A protein surface that mixes greasy side chains with acidic ones poses a chemical problem: a binder must cover the hydrocarbon without stranding a charge away from water. The site here, on a polymerase beta nucleotidyltransferase domain-containing protein from Sedimentisphaera, is such a surface, and the binder is a nanobody. All structures and binding outcomes below are computed predictions, and none comes from an assay.

The target sequence is: MNKITIEQLNTIKGIFQKNLPGSEIRFFAEGESLPELSPGLDLVLMGDSEPDKKILKQIKKELADQMPFSVDICIWAKLPDELRQAMIKKIKKI

The starting nanobody is: QVQLVESGGGLVQAGGSLRLSCAASGIRFILQFLAWYRQDPGKQRALVARISPWGTTRYDDSVKGRFTISRDNAKNTVHLQMNSLKPEDTAVYYCNAEDLLTKREYWGQGTQVTVSS

Here is the predicted structure of the unmutated complex.
Amino acid sequence: MNKITIEQLNTIKGIFQKNLPGSEIRFFAEGESLPELSPGLDLVLMGDSEPDKKILKQIKKELADQMPFSVDICIWAKLPDELRQAMIKKIKKI
Amino acid sequence: QVQLVESGGGLVQAGGSLRLSCAASGIRFILQFLAWYRQDPGKQRALVARISPWGTTRYDDSVKGRFTISRDNAKNTVHLQMNSLKPEDTAVYYCNAEDLLTKREYWGQGTQVTVSS
């Protein structure tokens, strides 16, 4: 798997818009450059608070059902400041 | 200079346990995806377990429920607790780090795990 398609990106956006309207999702600029041995996409859910755990579980289920690769979700609100400062200029809105 | 140094490998009877450790230096540890890979003779390395900078874990199906990956950001170490070991777990195990921002990968030299029946 080389790059995430526009169709896959739109599907991801749709899943978040349905389950968590108004949410902002970012990824790393070279996030599509997945390791051949263990391909996966890392998304960052922006915001000041952790979403409802049941909602997050549903989002993860829908991503797993509809994407041919693993998707991991980083919750921005839970990150230590050091990690946020390192990440903020390197993550881009989907 | 980056160093990843594995330890904890060895010979163990089936059903036993081992704890692999990987000490990292020269990298920004908090930014790393950390992983354990295994390599069988003549095959490519395969992911066994992975832990993100934010603590989310991922496992190969064959080790779920038996192996646990963990990280200690204060000591710059990543661990693989291997329980209920089987002869088919025999392999060279490698520590891997991938920087979340630059995507640079670093590898250890490997540690042999041998599980006898």
């Amino acid at each position: 798997m080389n790059k995430i398609t526009i169709e896959q990106l739109n599907t991801i956006k749709g899943i978040f818009q349905k389950n968590l309207p108004g949410s902002e999702i970012r990824f790393f600029a070279e996030g599509e450059s997945l390791p051949e041995l263990s391909p996966g996409l890392d998304l960052v859910l922006m915001g000041d608070s952790e979403p409802d755990k049941k909602i997050l579980k549903q989002i993860k289920k829908e991503l797993a059902d509809q994407m041919p690769f693993s998707v991991d979700i980083c919750i921005w609100a839970k990150l230590p400041d050091e990690l946020r400062q390192a990440m903020i200029k390197k993550i881009k809105k989907i | 200079q980056v160093q990843l140094v594995e330890s904890g490998g060895g010979l163990v009877q089936a059903g036993g346990s081992l704890r692999l450790s990987c000490a990292a230096s020269g990298i920004r540890f908090i930014l790393q995806f950390l992983a354990w890979y295994r390599q069988d003779p003549g095959k490519q390395r395969a992911l066994v377990a992975r832990i993100s900078p934010w603590g989310t874990t991922r496992y190969d199906d064959s080790v779920k429920g038996r192996f646990t990956i963990s990280r200690d950001n204060a000591k710059n170490t990543v661990h693989l607790q291997m329980n209920s070991l089987k002869p088919e777990d025999t392999a060279v195990y490698y520590c891997n780090a991938e920087d979340l921002l630059t995507k640079r990968e670093y590898w250890g030299q490997g540690t042999q795990v041998t599980v006898s029946s």

Residues are numbered sequentially along each chain, not by an antibody scheme. Every mutation is in the binder and is made on the best design so far, initially the starting one.

The first variant changes proline 53 to threonine and leucine 100 to glutamate. Pro53, in CDR2, rests on the target's Leu83, and Leu100, in CDR3, on its Phe28 and Met87. Next to the starting design, this variant is predicted to bind far worse, and no reliable pose emerges. Making two nonpolar contacts polar is the likely problem, though their effects cannot be separated here.

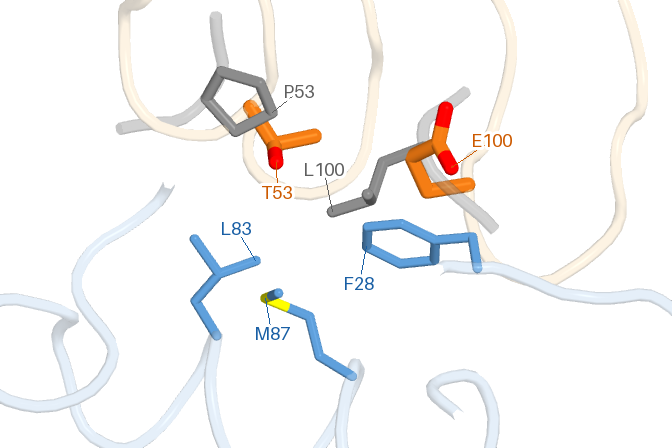
Proline 53 to threonine and leucine 100 to glutamate, with old side chains gray, new ones orange and the target's Phe28, Leu83 and Met87 blue. The close-ups each come from a single predicted structure, whose polar contacts are dashed; the text follows the consensus of the predictions, so the two can differ.

Now take phenylalanine 33 to histidine with tryptophan 54 to lysine. Phe33, in CDR1, lies against the target's Asp42, and Trp54, in CDR2, against both Asp42 and Cys74. The pair presumably makes the binder far inferior, and its placement becomes uncertain. Lysine might seem a natural partner for aspartate, but losing two large aromatic faces probably outweighs any attraction.

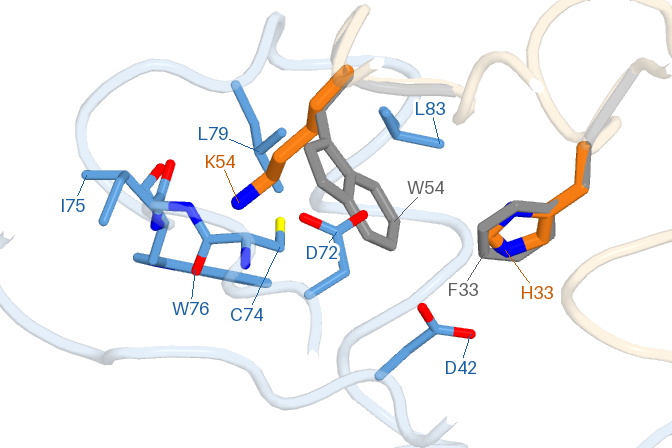
Phenylalanine 33 to histidine and tryptophan 54 to lysine, overlaid on the earlier pose near the target's Asp42, Asp72 and Cys74.

Leucine 101 to phenylalanine alters a CDR3 residue that touches the target's Ala86 and Lys90. Predicted affinity is neither gained nor lost. The ring keeps both partners, although some contacts elsewhere disappear, including the salt bridge from the binder's Arg50 to the target's Asp42. This spot seems to accept either hydrophobic shape, and leucine stays.

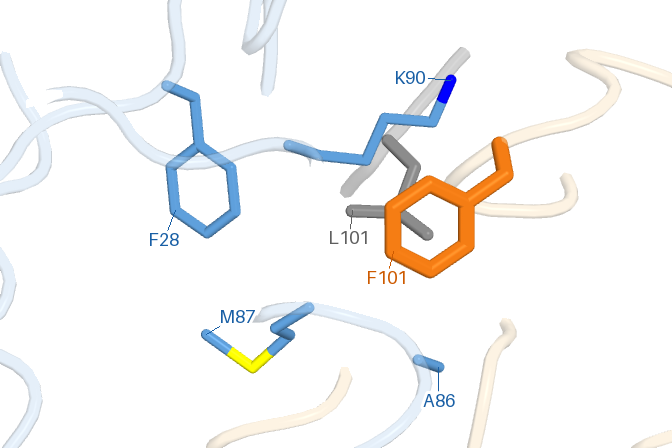
Leucine 101 to phenylalanine, beside the target's Ala86 and Lys90.

Proline 53 to leucine and tryptophan 54 to arginine replace neighbours that cover the target's Leu83, Asp42 and Cys74. This variant is expected to bind far worse than the best design so far. With no dependable pose to inspect, we can only infer that the loop misses proline's rigidity, tryptophan's ring, or both.

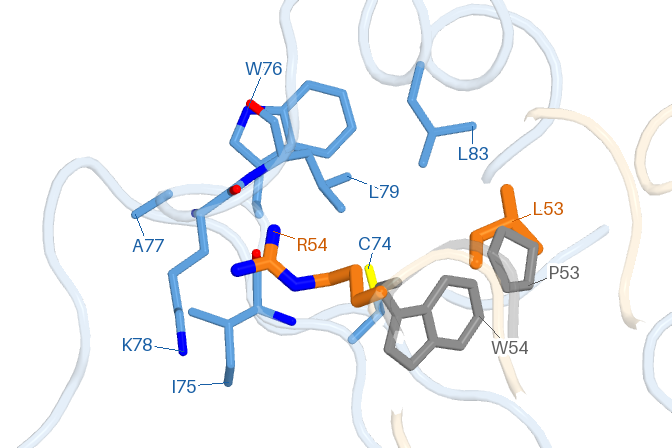
Proline 53 to leucine and tryptophan 54 to arginine, overlaid on the earlier pose near the target's Cys74, Leu79 and Leu83.

Another variant combines tryptophan 54 to lysine with threonine 56 to histidine. Trp54 covers the target's Asp42 and Cys74, while Thr56, also in CDR2, meets its Asp72. The modelled binder is far inferior and again has no trustworthy pose. Three poor variants now share the loss of Trp54, which suggests that it matters, although each carries a second mutation.

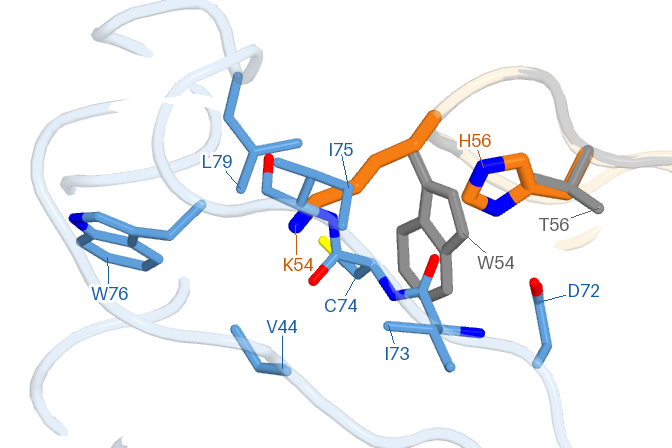
Tryptophan 54 to lysine and threonine 56 to histidine, overlaid on the earlier pose near the target's Asp72 and Cys74.

Threonine 56 to aspartate puts an acid where threonine meets the target's Asp72. Computed affinity stays about the same, so threonine is retained. Asp56 sits close to that like charge but also hydrogen-bonds to the backbone of the target's Ile73, and the two effects may cancel.

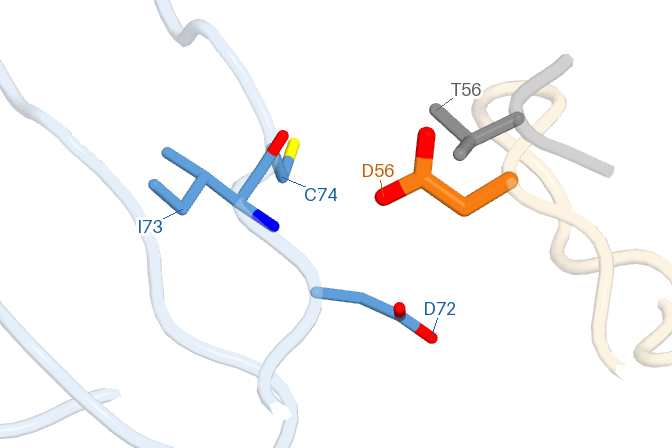
Threonine 56 to aspartate, beside the target's Asp72 and Ile73.

Isoleucine 30 to valine comes together with glutamate 98 to methionine. Ile30, in CDR1, leans on the target's Glu82, and Glu98, in CDR3, only grazes its Pro35. This variant is predicted to bind better and becomes the best design so far. Val30 keeps Glu82, and Met98 brushes the target's Leu34 and Pro35. The pose shifts: the binder's Leu31 reaches Glu82 and Leu83, its Phe33 reaches Leu34, and its Arg50 loses the salt bridge to Asp42. Removing a charge beside a partly greasy loop may help, but neither mutation can be credited alone.

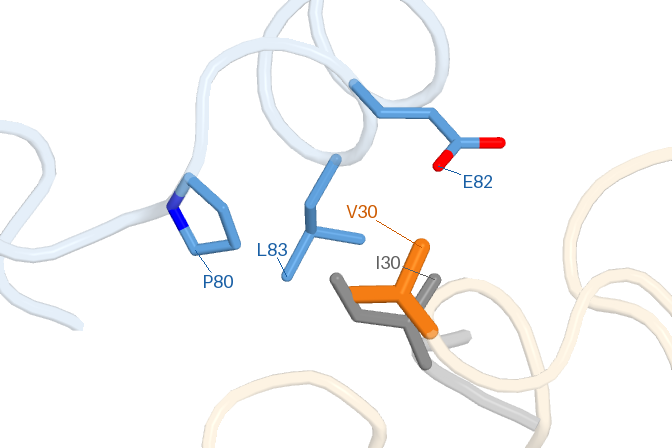
Isoleucine 30 to valine, beside the target's Pro80, Glu82 and Leu83.

Proline 53 to methionine lengthens the side chain resting on the target's Leu83. It presumably leaves the binder on par with the best design so far, and is not kept. Methionine holds the same contact, perhaps because its flexible chain adapts to the space, while the binder's Arg58 loses a salt bridge that it makes to the target's Asp72 in the shifted pose.

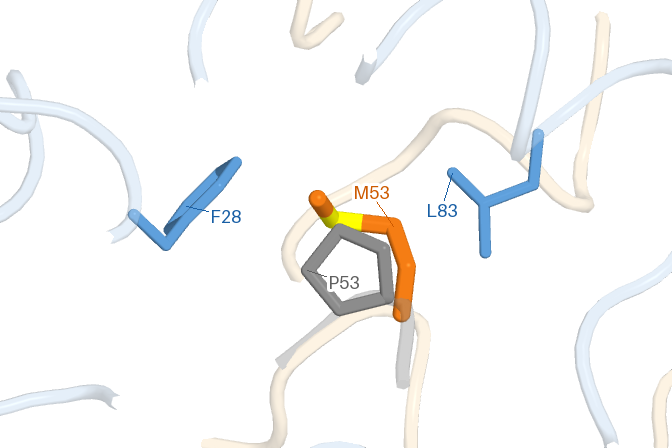
Proline 53 to methionine, beside the target's Phe28 and Leu83.

Leucine 100 to glutamate is now tried alone, with the leucine currently against the target's Ala86. A large amount of predicted affinity is lost. Glu100 forms a salt bridge with the target's Lys90, and new polar contacts appear elsewhere, yet these apparently cannot repay the cost of placing a carboxylate beside a hydrophobic patch.

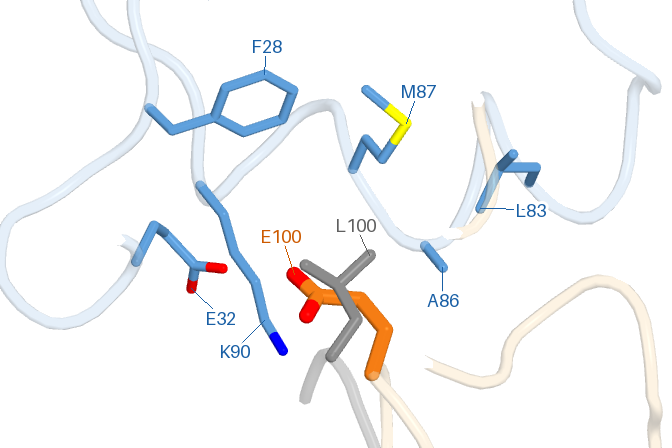
Leucine 100 to glutamate, among the target's Phe28, Ala86, Met87 and Lys90.

Arginine 50 to glycine and arginine 58 to phenylalanine remove two charges from CDR2. Arg50 lies along the target's Leu34, and Arg58 pairs with its Asp72. The variant is expected to bind about as well as the best design so far, so neither mutation is carried forward. Gly50 scarcely reaches the target's Leu37, but Phe58 settles on its Pro39 and the binder's Phe33 picks up Leu37. New packing may offset the lost ion pair.

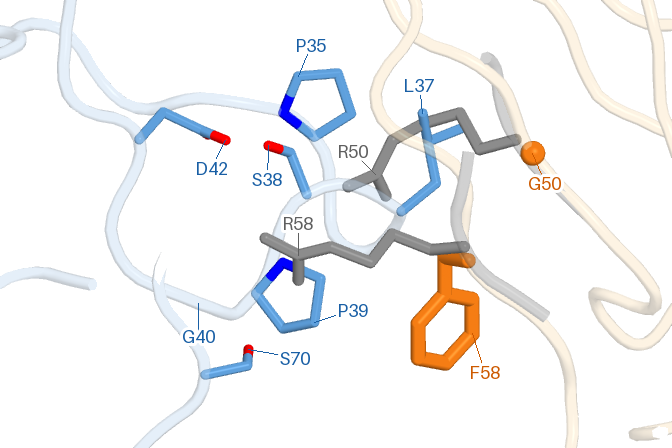
Arginine 50 to glycine and arginine 58 to phenylalanine, near the target's Leu37, Pro39 and Asp42.

Proline 53 to leucine, this time alone, again replaces the ring on the target's Leu83. The modelled binder is inferior. Leu53 keeps that contact, and the binder's Trp54 and Thr56 gain hydrogen bonds to the target's Asp72, while its Leu31 leaves Glu82 and its Arg58 leaves Asp72. Methionine gives up that salt bridge too without a penalty, so the fault may lie in leucine's branched shape.

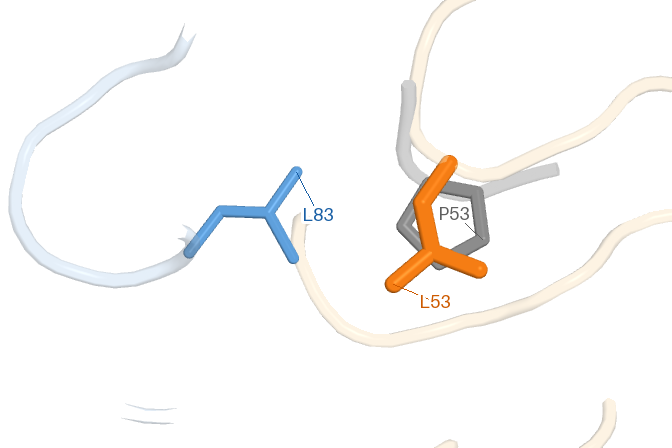
Proline 53 to leucine, beside the target's Leu83.

Arginine 50 to proline replaces the long, charged side chain lying on the target's Leu34. Predicted affinity is gained, and this becomes the best design so far. Pro50 nestles against the target's Leu37, and the binder's Val30 adds a contact with Pro80. A compact nonpolar ring probably suits this leucine-bearing loop, offering a surface that glycine lacks.

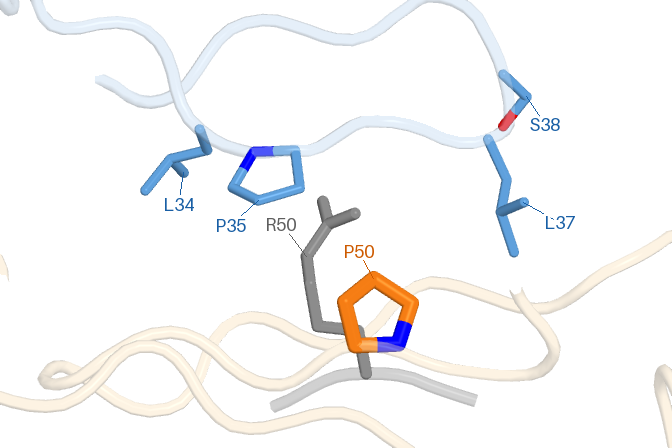
Arginine 50 to proline, beside the target's Leu34 and Leu37.

Valine 30 to tryptophan enlarges a residue touching the target's Pro80 and Glu82. Next to the best design so far, this variant is predicted to bind worse. Trp30 contacts Glu82 and Leu83, while the binder's Leu31 loses both, suggesting that the bulky ring disturbs how CDR1 sits against the helix.

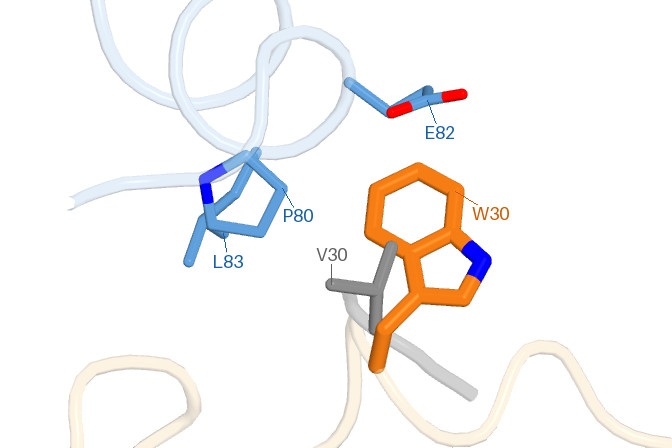
Valine 30 to tryptophan, beside the target's Pro80, Glu82 and Leu83.

Serine 52 to lysine alters a small CDR2 residue next to the target's Leu34. It presumably makes the binder far superior, and the variant becomes the best design so far. Lys52 forms salt bridges with the target's Asp42 and Asp72 and a hydrogen bond with its Ser38. The binder's Trp54 and Thr56 also hydrogen-bond to Asp72, Arg58 lets go of it, and Val30 moves onto the target's Leu83. The likely advantage is that one amine serves two carboxylates while the neighbouring tryptophan stays in place.

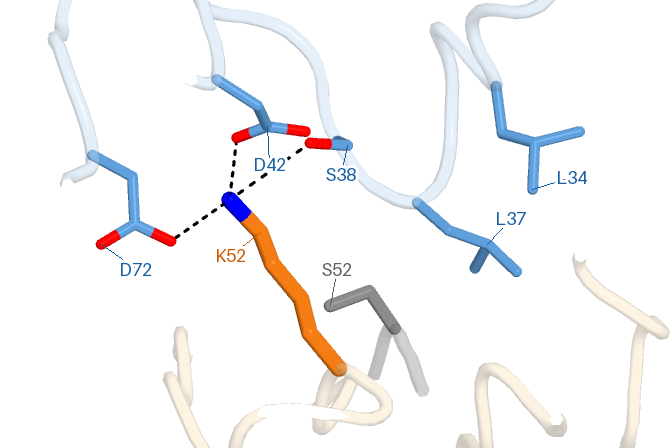
Serine 52 to lysine, among the target's Ser38, Asp42 and Asp72.

Leucine 31 to asparagine puts a polar group where CDR1 covers the target's Glu82, Leu83 and Ala86. Computed affinity is essentially unchanged, and leucine remains. Asn31 only skims those residues, while the backbone of the binder's Leu101 gains a hydrogen bond to the target's Lys90. That bond may compensate, or Leu31 may contribute less than its contacts suggest.

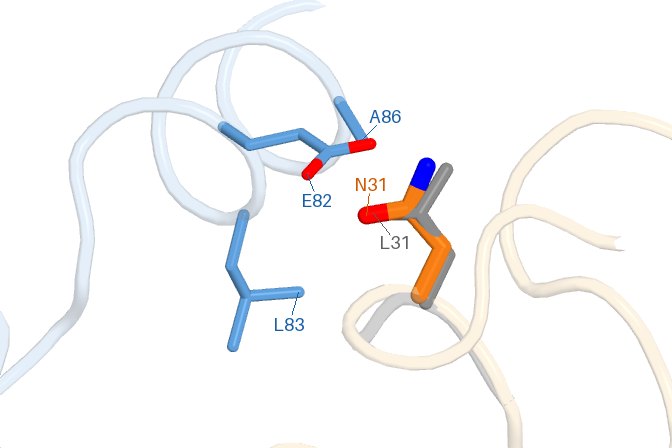
Leucine 31 to asparagine, beside the target's Glu82, Leu83 and Ala86.

Valine 30 to leucine adds one carbon to a residue now resting on the target's Leu83. The variant is expected to bind equally well and is set aside. Leu30 touches the target's Pro80 and Glu82 instead, and the binder's Leu100 slips off Ala86. Modest aliphatic side chains seem roughly interchangeable here.

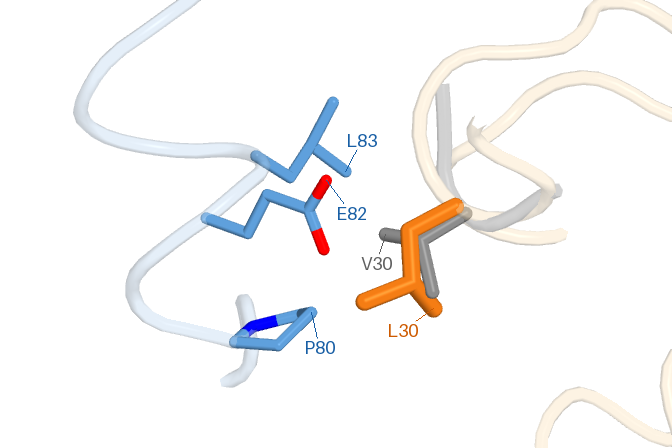
Valine 30 to leucine, beside the target's Pro80, Glu82 and Leu83.

Leucine 100 to isoleucine moves the branch in a side chain contacting the target's Phe28, Ala86 and Met87. The modelled binder is on par with the best design so far, which stands. Ile100 retains only Phe28, so, recalling glutamate, nonpolar character seems to matter more than exact fit.

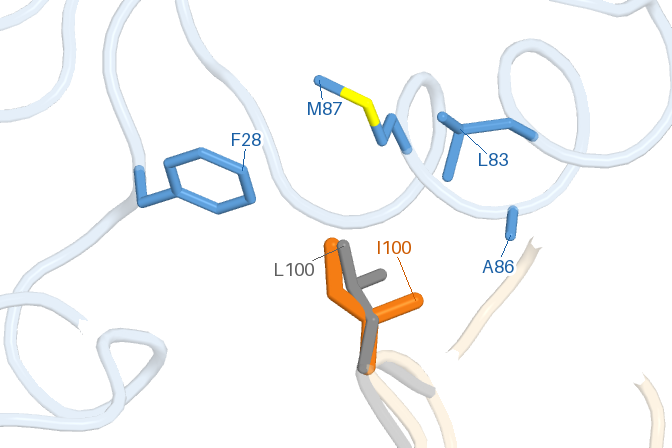
Leucine 100 to isoleucine, beside the target's Phe28, Ala86 and Met87.

The best design overall carries isoleucine 30 to valine, arginine 50 to proline, serine 52 to lysine and glutamate 98 to methionine. It is predicted to bind far better than the start, and its interface is modelled with confidence.

Its sequence is: QVQLVESGGGLVQAGGSLRLSCAASGIRFVLQFLAWYRQDPGKQRALVAPIKPWGTTRYDDSVKGRFTISRDNAKNTVHLQMNSLKPEDTAVYYCNAMDLLTKREYWGQGTQVTVSS

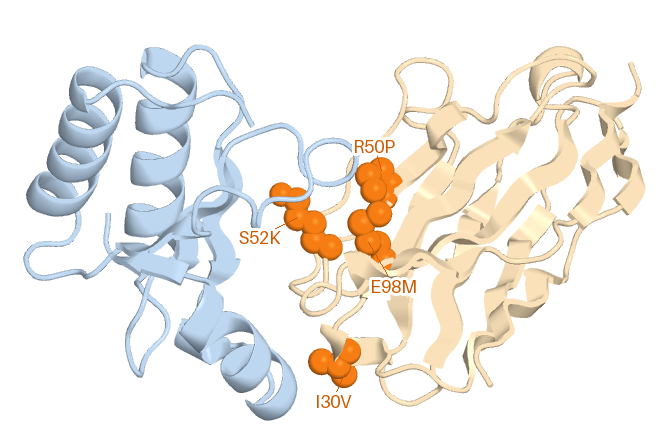
The whole final complex, with the target pale blue, the binder pale orange and the side chains that differ from the start as orange spheres.

What the predictions favor against this target is a well-placed positive charge amid hydrophobic packing. The target's Asp42 and Asp72 are well served by lysine at binder position 52, with Trp54 and Thr56 adding hydrogen bonds to Asp72. Trp54 also covers the target's Phe28, Cys74 and Met87, and binder position 100 needs a nonpolar side chain, such as leucine or isoleucine, against Phe28. The target's loop around Leu34 and Leu37 suits uncharged partners, here Phe33, Pro50 and Met98. Along the helix bearing Leu83, the predictions favor a modest aliphatic residue at binder position 30 and proline or methionine at 53, while positions 31 and 101 tolerate the changes tried. They argue against glutamate at 100, tryptophan at 30, leucine at 53 and, on the evidence of paired mutations only, trading Trp54 for a positive charge.